# Reading a minibinder interface on a hydrogenase maturation protease

The surface this binder covers on the Thermogladius hydrogenase maturation protease consists of an exposed strand edge, a neighboring helix, the largely hydrophobic patch between them, and a rim of polar loops. The binder is a 66-residue miniprotein.

Target sequence: MKELDLEKTLAACVGSPLRGDDRIGLVVCEELSKCGFPSVKCEYGLENCIQDIEEAKPGALLIIDAVYSDKLGEGDVVLINPEEASDYAIPTTHSLPMRLVIDMLLKQGVIGRALILGISVKKLDVSLEISPRVLEAGLLLSKSLCDTFHKARIEE

Starting binder: QVGIILFNQETRDVSPIYIPEAMKKFIEKLLKFIQDPKLTNQEVMEKMLKALKEIVAEYEEKSKQQ

Here is the predicted structure of the unmutated complex.
């Protein structure tokens, strides 16, 4: 039985590989993988990478996903408490409610905590690539995570 | 209140939050706080909101001194 790794943060990137802006979380994880930031791709929903999360046993799970809200601008990056995840729905994706998957992982002791980094999307069309503002936000987020991770490793 | 918003350039005129250095500072604090097992999620959110406000104020002040 593996104990939680309290100093480990795992990025769980949620997205649809075939749906334009809804893919942005997967793009972020592609960049995180290049720099060695611990990450897992959760295509179509967080429930599809539970085994990978269980193997990591992270003290902190950082969920990166596209979100929608009338109160956000396209490309805004927002930090969300999982208790409020239903307020930021992904309008085109069918999956289990993310809150239920998170609660299960917490109750089973698989993760120590979870927070969501949402990237605001506005286009619901599935025929377009990722909107430039959404892509810019995702790449800025990934670079910031990578730079912070690299800095911590140098100072070890 | 359910989230902390990092403004992009469109939501503020010349917003410092869109500046990569500001995002990096925000992420540095986030990773430090979420790894602290003594903090609840609510406490992390409160600390991050305070950090965001300080970062925004810092870069707004710099833009006034041009």

All structures and binding outcomes here come from computational prediction, not from measurement. Each candidate is built on the best design so far and compared with it, and substitutions always refer to the binder.

## The second and third helices

The first candidate combines p.Tyr18Phe in the second helix with p.Val44Ile in the third, and is expected to enhance affinity. Tyr18 only grazes target Leu140, and Phe18 has no stable contact. Position 44 moves from target Leu115 to Arg113, whose long aliphatic stem may suit the larger isoleucine. Neither substitution is tested alone, and both carry forward in the new best design so far.

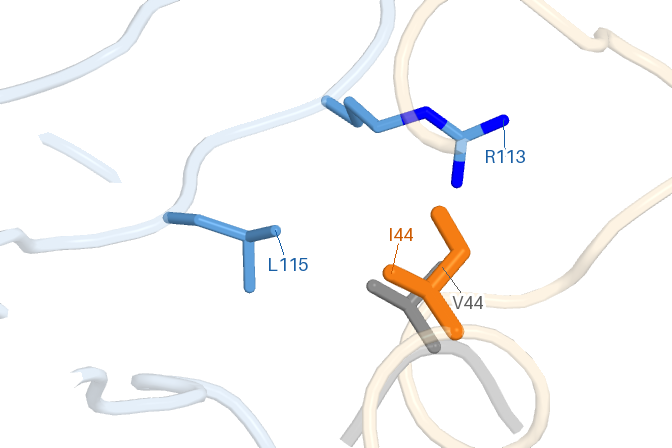
Binder p.Val44Ile beside target Arg113 and Leu115, with the old side chain gray, the new one orange and target residues blue. Only one of the repeated predictions is pictured each time, with dashes for its possible hydrogen bonds; the text counts only contacts that most of the models share.

With p.Met23Leu, p.Asn41Asp and p.Met45Ile, the predicted effect is negative. In the second helix, Leu23 gives up target Val77, keeps Leu140 and adds Leu141 and Ser144. In the third, Asn41 hydrogen-bonds to target Asn81, Arg113 and the Ala114 backbone, whereas Asp41 has only a salt bridge to Arg113. Met45 lies across target Leu79, Ile80 and Asn81, but Ile45 reaches just Leu79. The third helix's losses plausibly outweigh the gains, and the candidate is dropped.

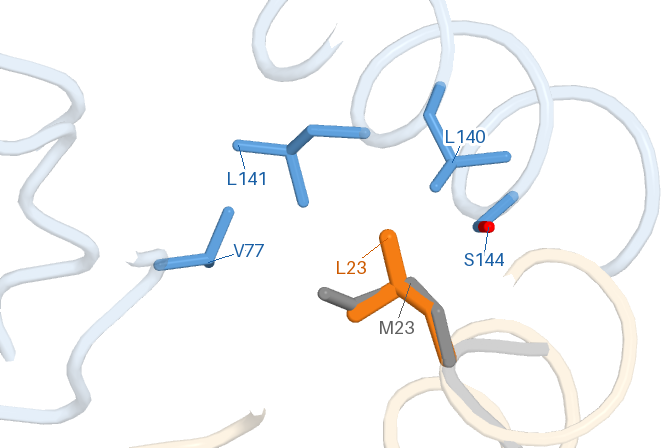
Binder p.Met23Leu with target Val77, Leu140, Leu141 and Ser144.

## The strand edge and the end of the second helix

Pairing p.Phe7Ile, just past the binder's strand, with p.Gln35His, at the end of the second helix, is computed to be unfavorable. Ile7 preserves the backbone pairing and packing with target Val77. His35 keeps the hydrogen bond to target Thr9, switches its backbone partner from Glu7 to Leu6, and adds packing nearby. However, binder Lys24 loses its salt bridge to target Asp147 and binder Leu31 leaves Leu145, so local gains may cost fit along the helix.

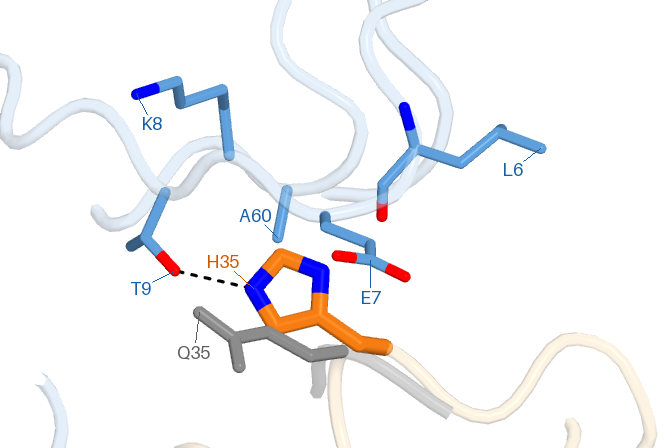
Binder p.Gln35His among target Leu6, Glu7, Lys8, Thr9 and Ala60.

The candidate with p.Ile5Val and p.Ile34Glu is inferior by the score. In the best design so far, strand residue Ile5 pairs with the backbone of target Leu79 and packs against it; Val5 lies against Leu72 and Asp76 instead. Glu34 retains the isoleucine's contacts with target Thr9, Ala60 and Arg113 and adds a hydrogen bond to Thr9. Lost strand pairing or a partly buried charge could explain the result.

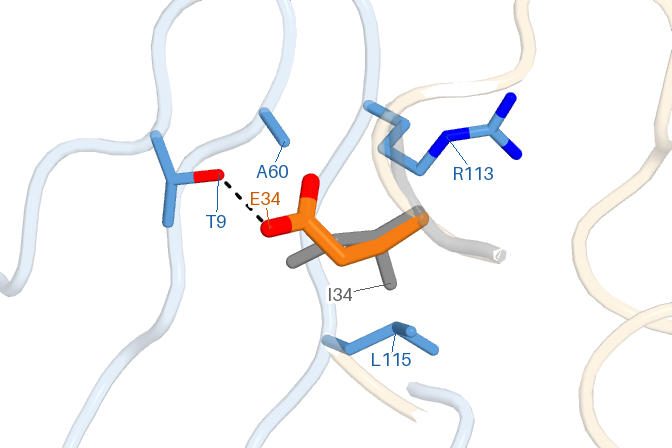
Binder p.Ile34Glu with target Thr9, Ala60, Arg113 and Leu115.

Together, p.Gly3Ala, p.Asp36Ser and p.Gln42Asn are expected to reduce affinity. Gly3, in the loop before the strand, has a backbone hydrogen bond to target Asn81 that Ala3 lacks. Loop residue Ser36 keeps the backbone bond to target Arg113, and Asn42 in the third helix turns a glancing contact with Asn81 into a hydrogen bond. The missing bond at position 3 is the clearest loss.

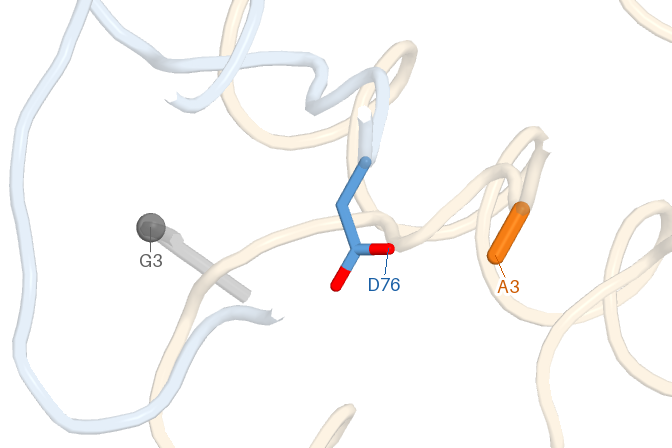
Binder p.Gly3Ala with target Asp76, the old binder laid onto the new pose.

## The hydrophobic patch and the third helix

For p.Ile19Glu with p.Leu30Gly, both in the second helix, the predicted effect is strongly negative. Ile19 merely brushes target Leu140, and Glu19 makes no lasting contact. Leu30 rests on target Leu79 and Leu117, and glycine has no side chain to replace it. A cavity in the hydrophobic patch, along with glycine's poor helix propensity, is the likely cause.

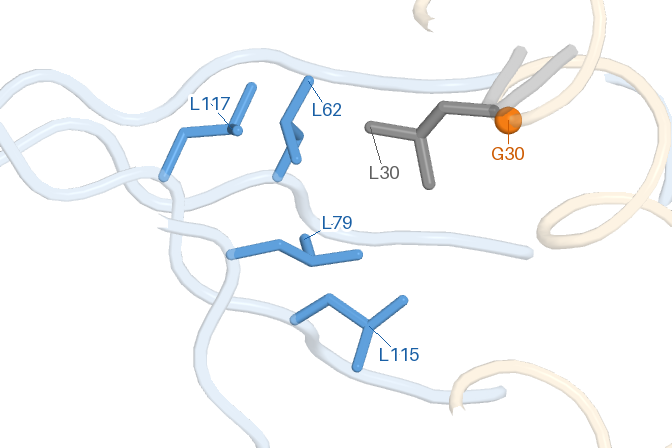
Binder p.Leu30Gly over target Leu62, Leu79, Leu115 and Leu117.

Combining p.Val2Arg with p.Met45Asn is computed to be unfavorable. Near the N-terminus, Arg2 loses the valine's faint contact with target Glu84. Asn45 hydrogen-bonds to target Asn81 but gives up the methionine's packing, and binder Phe26 also comes off Leu79. A short polar side chain seems a poor cover for this greasy spot.

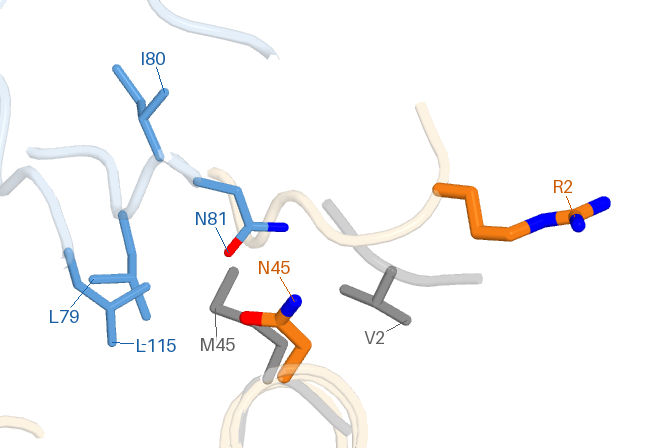
Binder p.Met45Asn and p.Val2Arg, with target Leu79, Ile80, Asn81 and Leu115.

At the same positions, p.Val2Pro and p.Met45Leu are inferior by the score. Pro2 contacts target Glu136 in place of Glu84. Leu45 keeps target Leu79 and Asn81 but misses Ile80, which suggests that methionine's length and flexibility matter as well as its hydrophobicity.

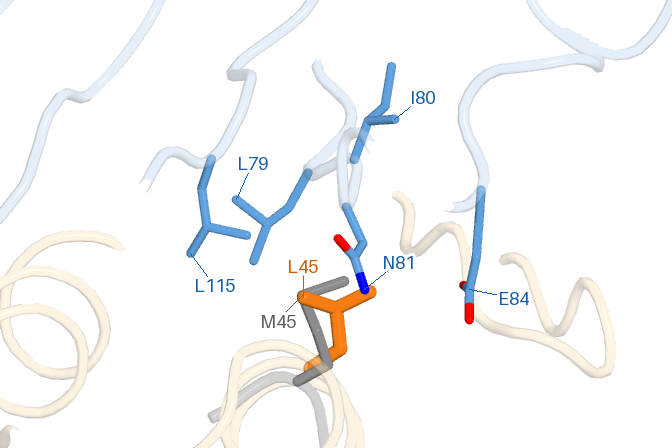
Binder p.Met45Leu with target Leu79, Ile80, Asn81, Glu84 and Leu115.

A candidate carrying p.Leu6Met and p.Asn41Arg is expected to reduce affinity. In the strand, position 6 shifts from target Leu72 and Val78 to Leu79. Arg41 forms a salt bridge with target Glu83 and leans on Leu115, but loses the asparagine's hydrogen bonds; binder Gln35 also releases the target Glu7 backbone. An exposed ion pair may not repay the loss of a compact hydrogen-bond network.

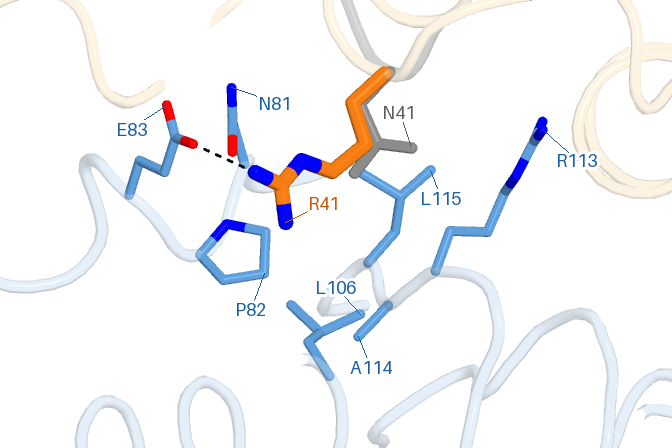
Binder p.Asn41Arg near target Asn81, Glu83, Arg113, Ala114 and Leu115.

The predicted effect of p.Arg12Asn, p.Pro20Val and p.Met45Val is negative. Loop position 12 has no steady target contact with either residue, and Val20 in the second helix sits on target Leu140 as proline does. Val45 only skims target Asn81 and Leu115, so its short reach is the most evident explanation.

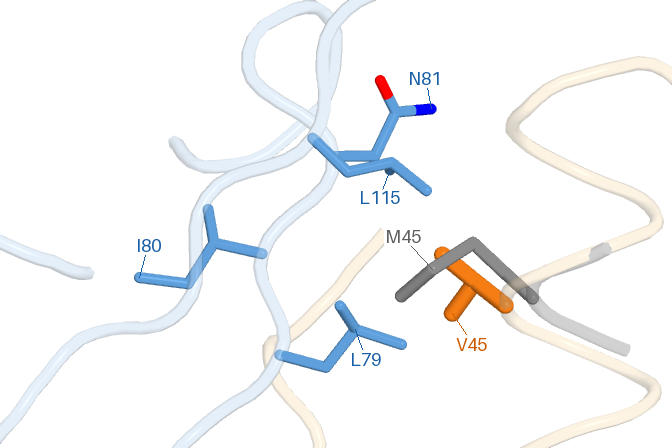
Binder p.Met45Val with target Leu79, Ile80, Asn81 and Leu115.

## Along the target strand and its adjoining loop

Introducing p.Ile5Pro, p.Asn8His and p.Glu28Met is computed to be unfavorable. Proline has no amide hydrogen to donate, and position 5 loses its pairing with target Leu79. Just past the strand, Asn8 packs against target Asp76 and hydrogen-bonds to the Val77 backbone, while His8 only grazes Asp76. In the second helix, Met28 keeps target Thr148 but cannot form the glutamate's salt bridge with Lys151. Any of these losses could contribute.

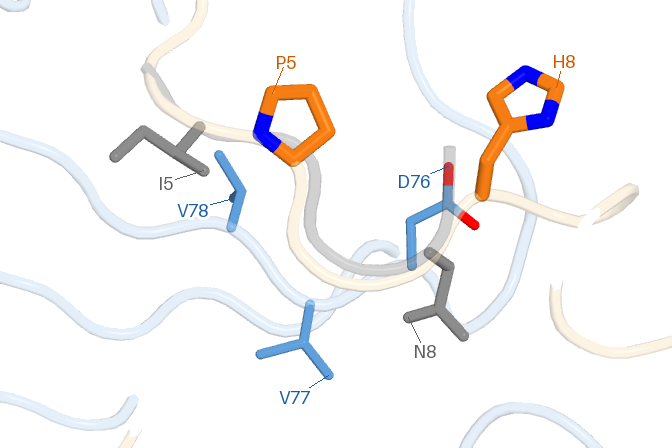
Binder p.Ile5Pro and p.Asn8His with target Asp76, Val77 and Val78, the old binder laid onto the new pose.

With p.Asn41Lys and p.Met45Val, the design is inferior by the score. Like arginine, Lys41 trades the asparagine's hydrogen bonds for a salt bridge to target Glu83 and packing on Leu115. Val45 makes only slight contact with target Leu115, leaving the methionine's former site uncovered. Both losses echo earlier candidates.

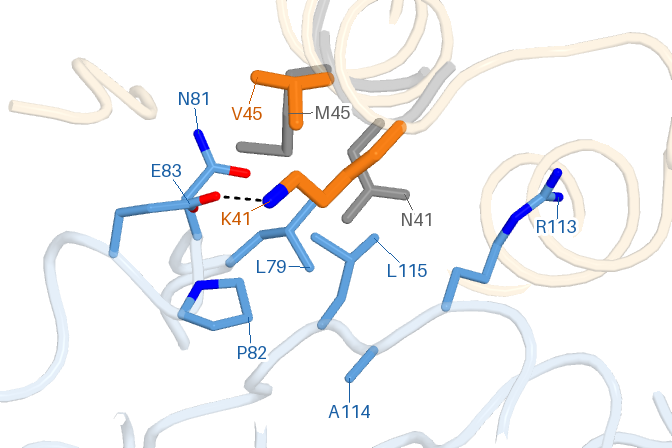
Binder p.Asn41Lys and p.Met45Val with target Leu79, Asn81, Glu83, Arg113 and Leu115.

The combination of p.Gly3Asp, p.Leu6Ala and p.Met23Leu is expected to enhance affinity. Asp3 keeps the backbone bond to target Asn81 and adds contact with Glu84, as does binder Gln1. Ala6 reduces the packing on target Leu72 and Val78 to a light touch, and Leu23 keeps Leu140 but leaves Val77. A better-seated N-terminus may help, though the contacts explain the gain only partly. All three carry forward in the new best design so far.

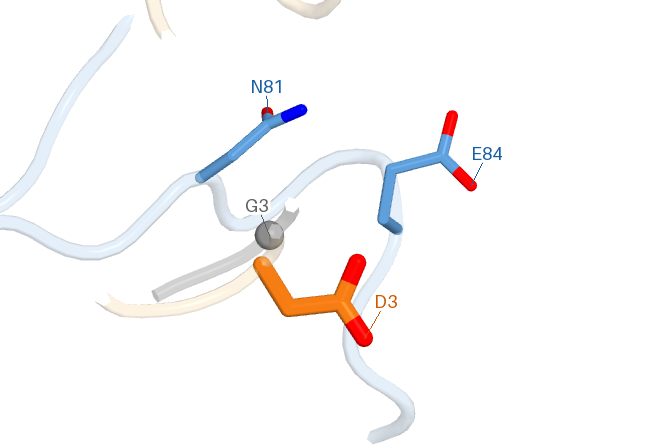
Binder p.Gly3Asp with target Asn81 and Glu84.

## Around target Leu79 and Arg113

Applying p.Ala6Met and p.Phe26Gln is computed to be highly unfavorable. Met6 goes from alanine's light touch to pairing with target Val77 and packing on Leu79, while binder Asp3 and Ile4 lose target Asn81 and Ile80. This suggests that the strand slips in register. In the second helix, polar Gln26 also abandons the phenylalanine's contact with target Leu79.

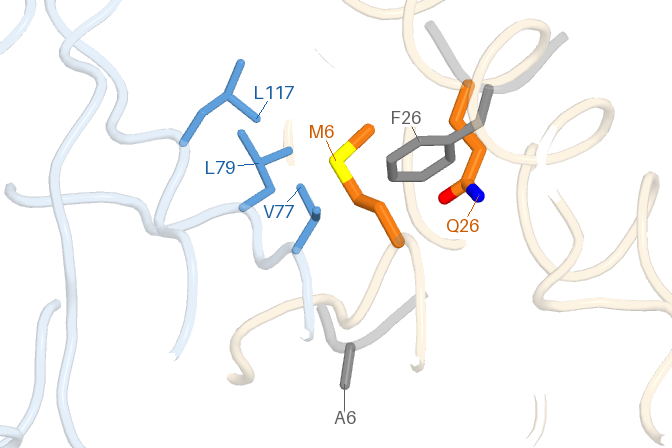
Binder p.Ala6Met and p.Phe26Gln with target Val77, Leu79 and Leu117, the old binder laid onto the new pose.

For p.Phe26Met with p.Leu39Tyr, the predicted effect is negative. Met26 is hydrophobic yet also fails to hold target Leu79, so the ring's shape may matter. Tyr39, in the loop before the third helix, keeps the backbone bond to target Arg113. Elsewhere, binder Gln1, Gln9 and Lys24 lose contacts with target Glu84, Lys71 and Asp147, respectively.

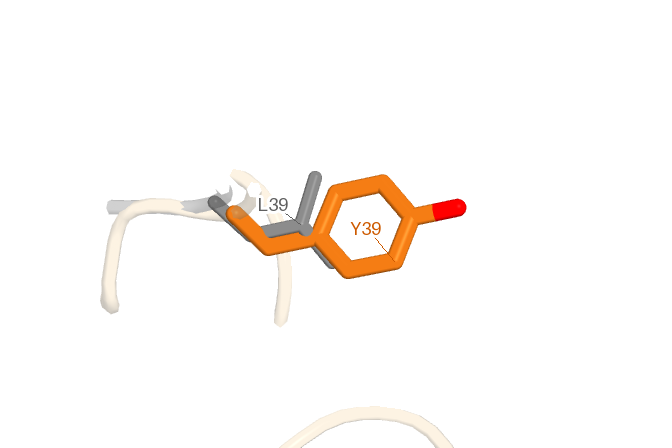
Binder p.Leu39Tyr, with no target residue close enough to be drawn.

The pair p.Asp3Ser and p.Leu39Ile is expected to reduce affinity sharply. Ser3 loses the backbone bond to target Asn81 and only skims Leu79, Ile80 and Glu84. Ile39 retains the backbone bond to target Arg113, so any cost there is not apparent from its contacts. A loosened N-terminus is a plausible contributor.

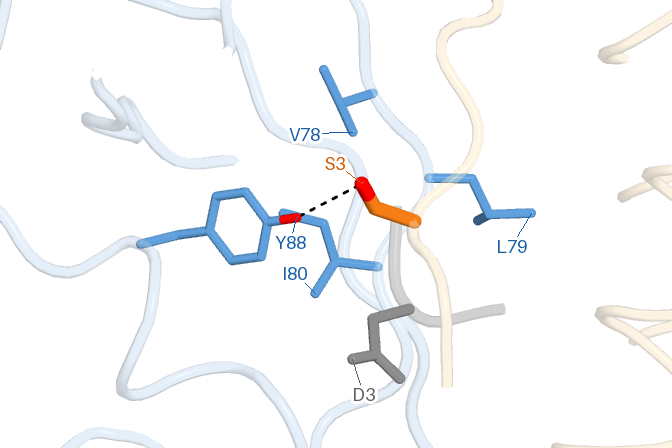
Binder p.Asp3Ser with target Val78, Leu79, Ile80 and Tyr88, the old binder laid onto the new pose.

A candidate with p.Lys24Ile, p.Leu39Ile and p.Met45Gln is far inferior by the score. Ile24 trades the salt bridge to target Asp147 for packing on Ser144. Gln45 hydrogen-bonds to target Asn81 but leaves Leu79 and Ile80, while Ile39 again keeps its backbone bond. The pose shifts and the N-terminus loses its contacts. Both candidates containing Ile39 fare much worse, hinting at an effect on the binder's own fold, but it is never tested alone.

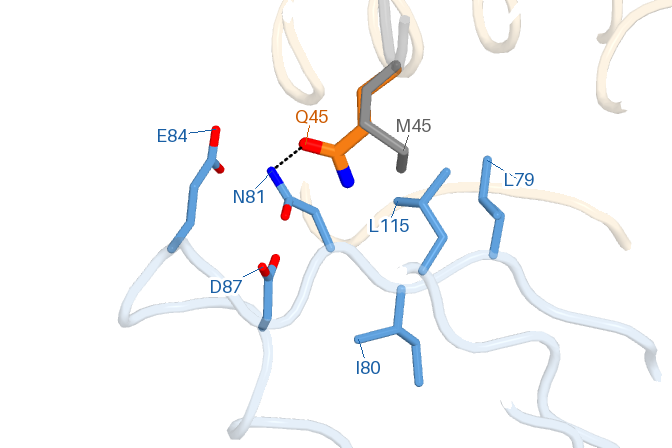
Binder p.Met45Gln with target Leu79, Ile80, Asn81, Glu84, Asp87 and Leu115.

## The interface as a whole

The best design overall carries p.Gly3Asp, p.Leu6Ala, p.Tyr18Phe, p.Met23Leu and p.Val44Ile. It is far superior to the start by the score, and its interface is predicted with confidence.

Final binder: QVDIIAFNQETRDVSPIFIPEALKKFIEKLLKFIQDPKLTNQEIMEKMLKALKEIVAEYEEKSKQQ

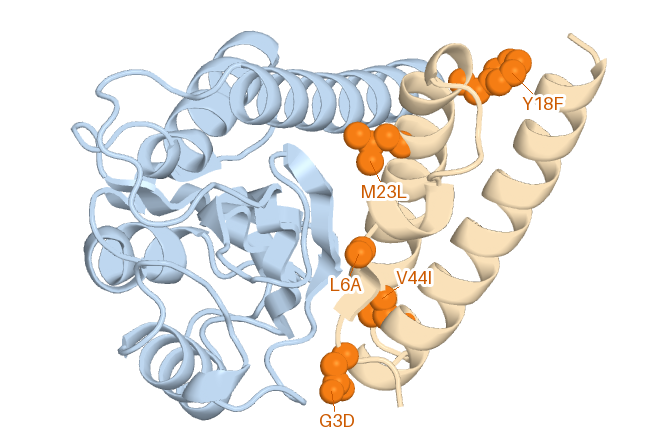
The final complex, with the target pale blue, the binder pale orange and side chains that differ from the start as orange spheres.

The predictions favor a binder that pairs with the target's strand edge: binder Asp3, Ile5 and Phe7 bond through their backbones to target Asn81, Leu79 and Val77. Beside them, binder Phe26, Leu30, Met45 and Met48 cover target Leu79, while Pro20, Leu23, Ile27 and Leu31 present hydrophobic side chains to the target helix. At the rim, binder Lys24 and Glu28 complement target Asp147 and Lys151. Target Arg113 takes hydrogen bonds from the binder backbone at positions 34, 36 and 39 and from the small, neutral Asn41.

Because substitutions come in groups, the lessons for single positions remain inferences. The predictions favor keeping an aromatic ring at binder position 26, a bulky hydrophobe at 30, leucine at 39 and a long, flexible, nonpolar side chain at 45. They argue against a charge at 41, proline or register-shifting changes in the strand, and trading hydrophobic cover of target Leu79 for an extra hydrogen bond.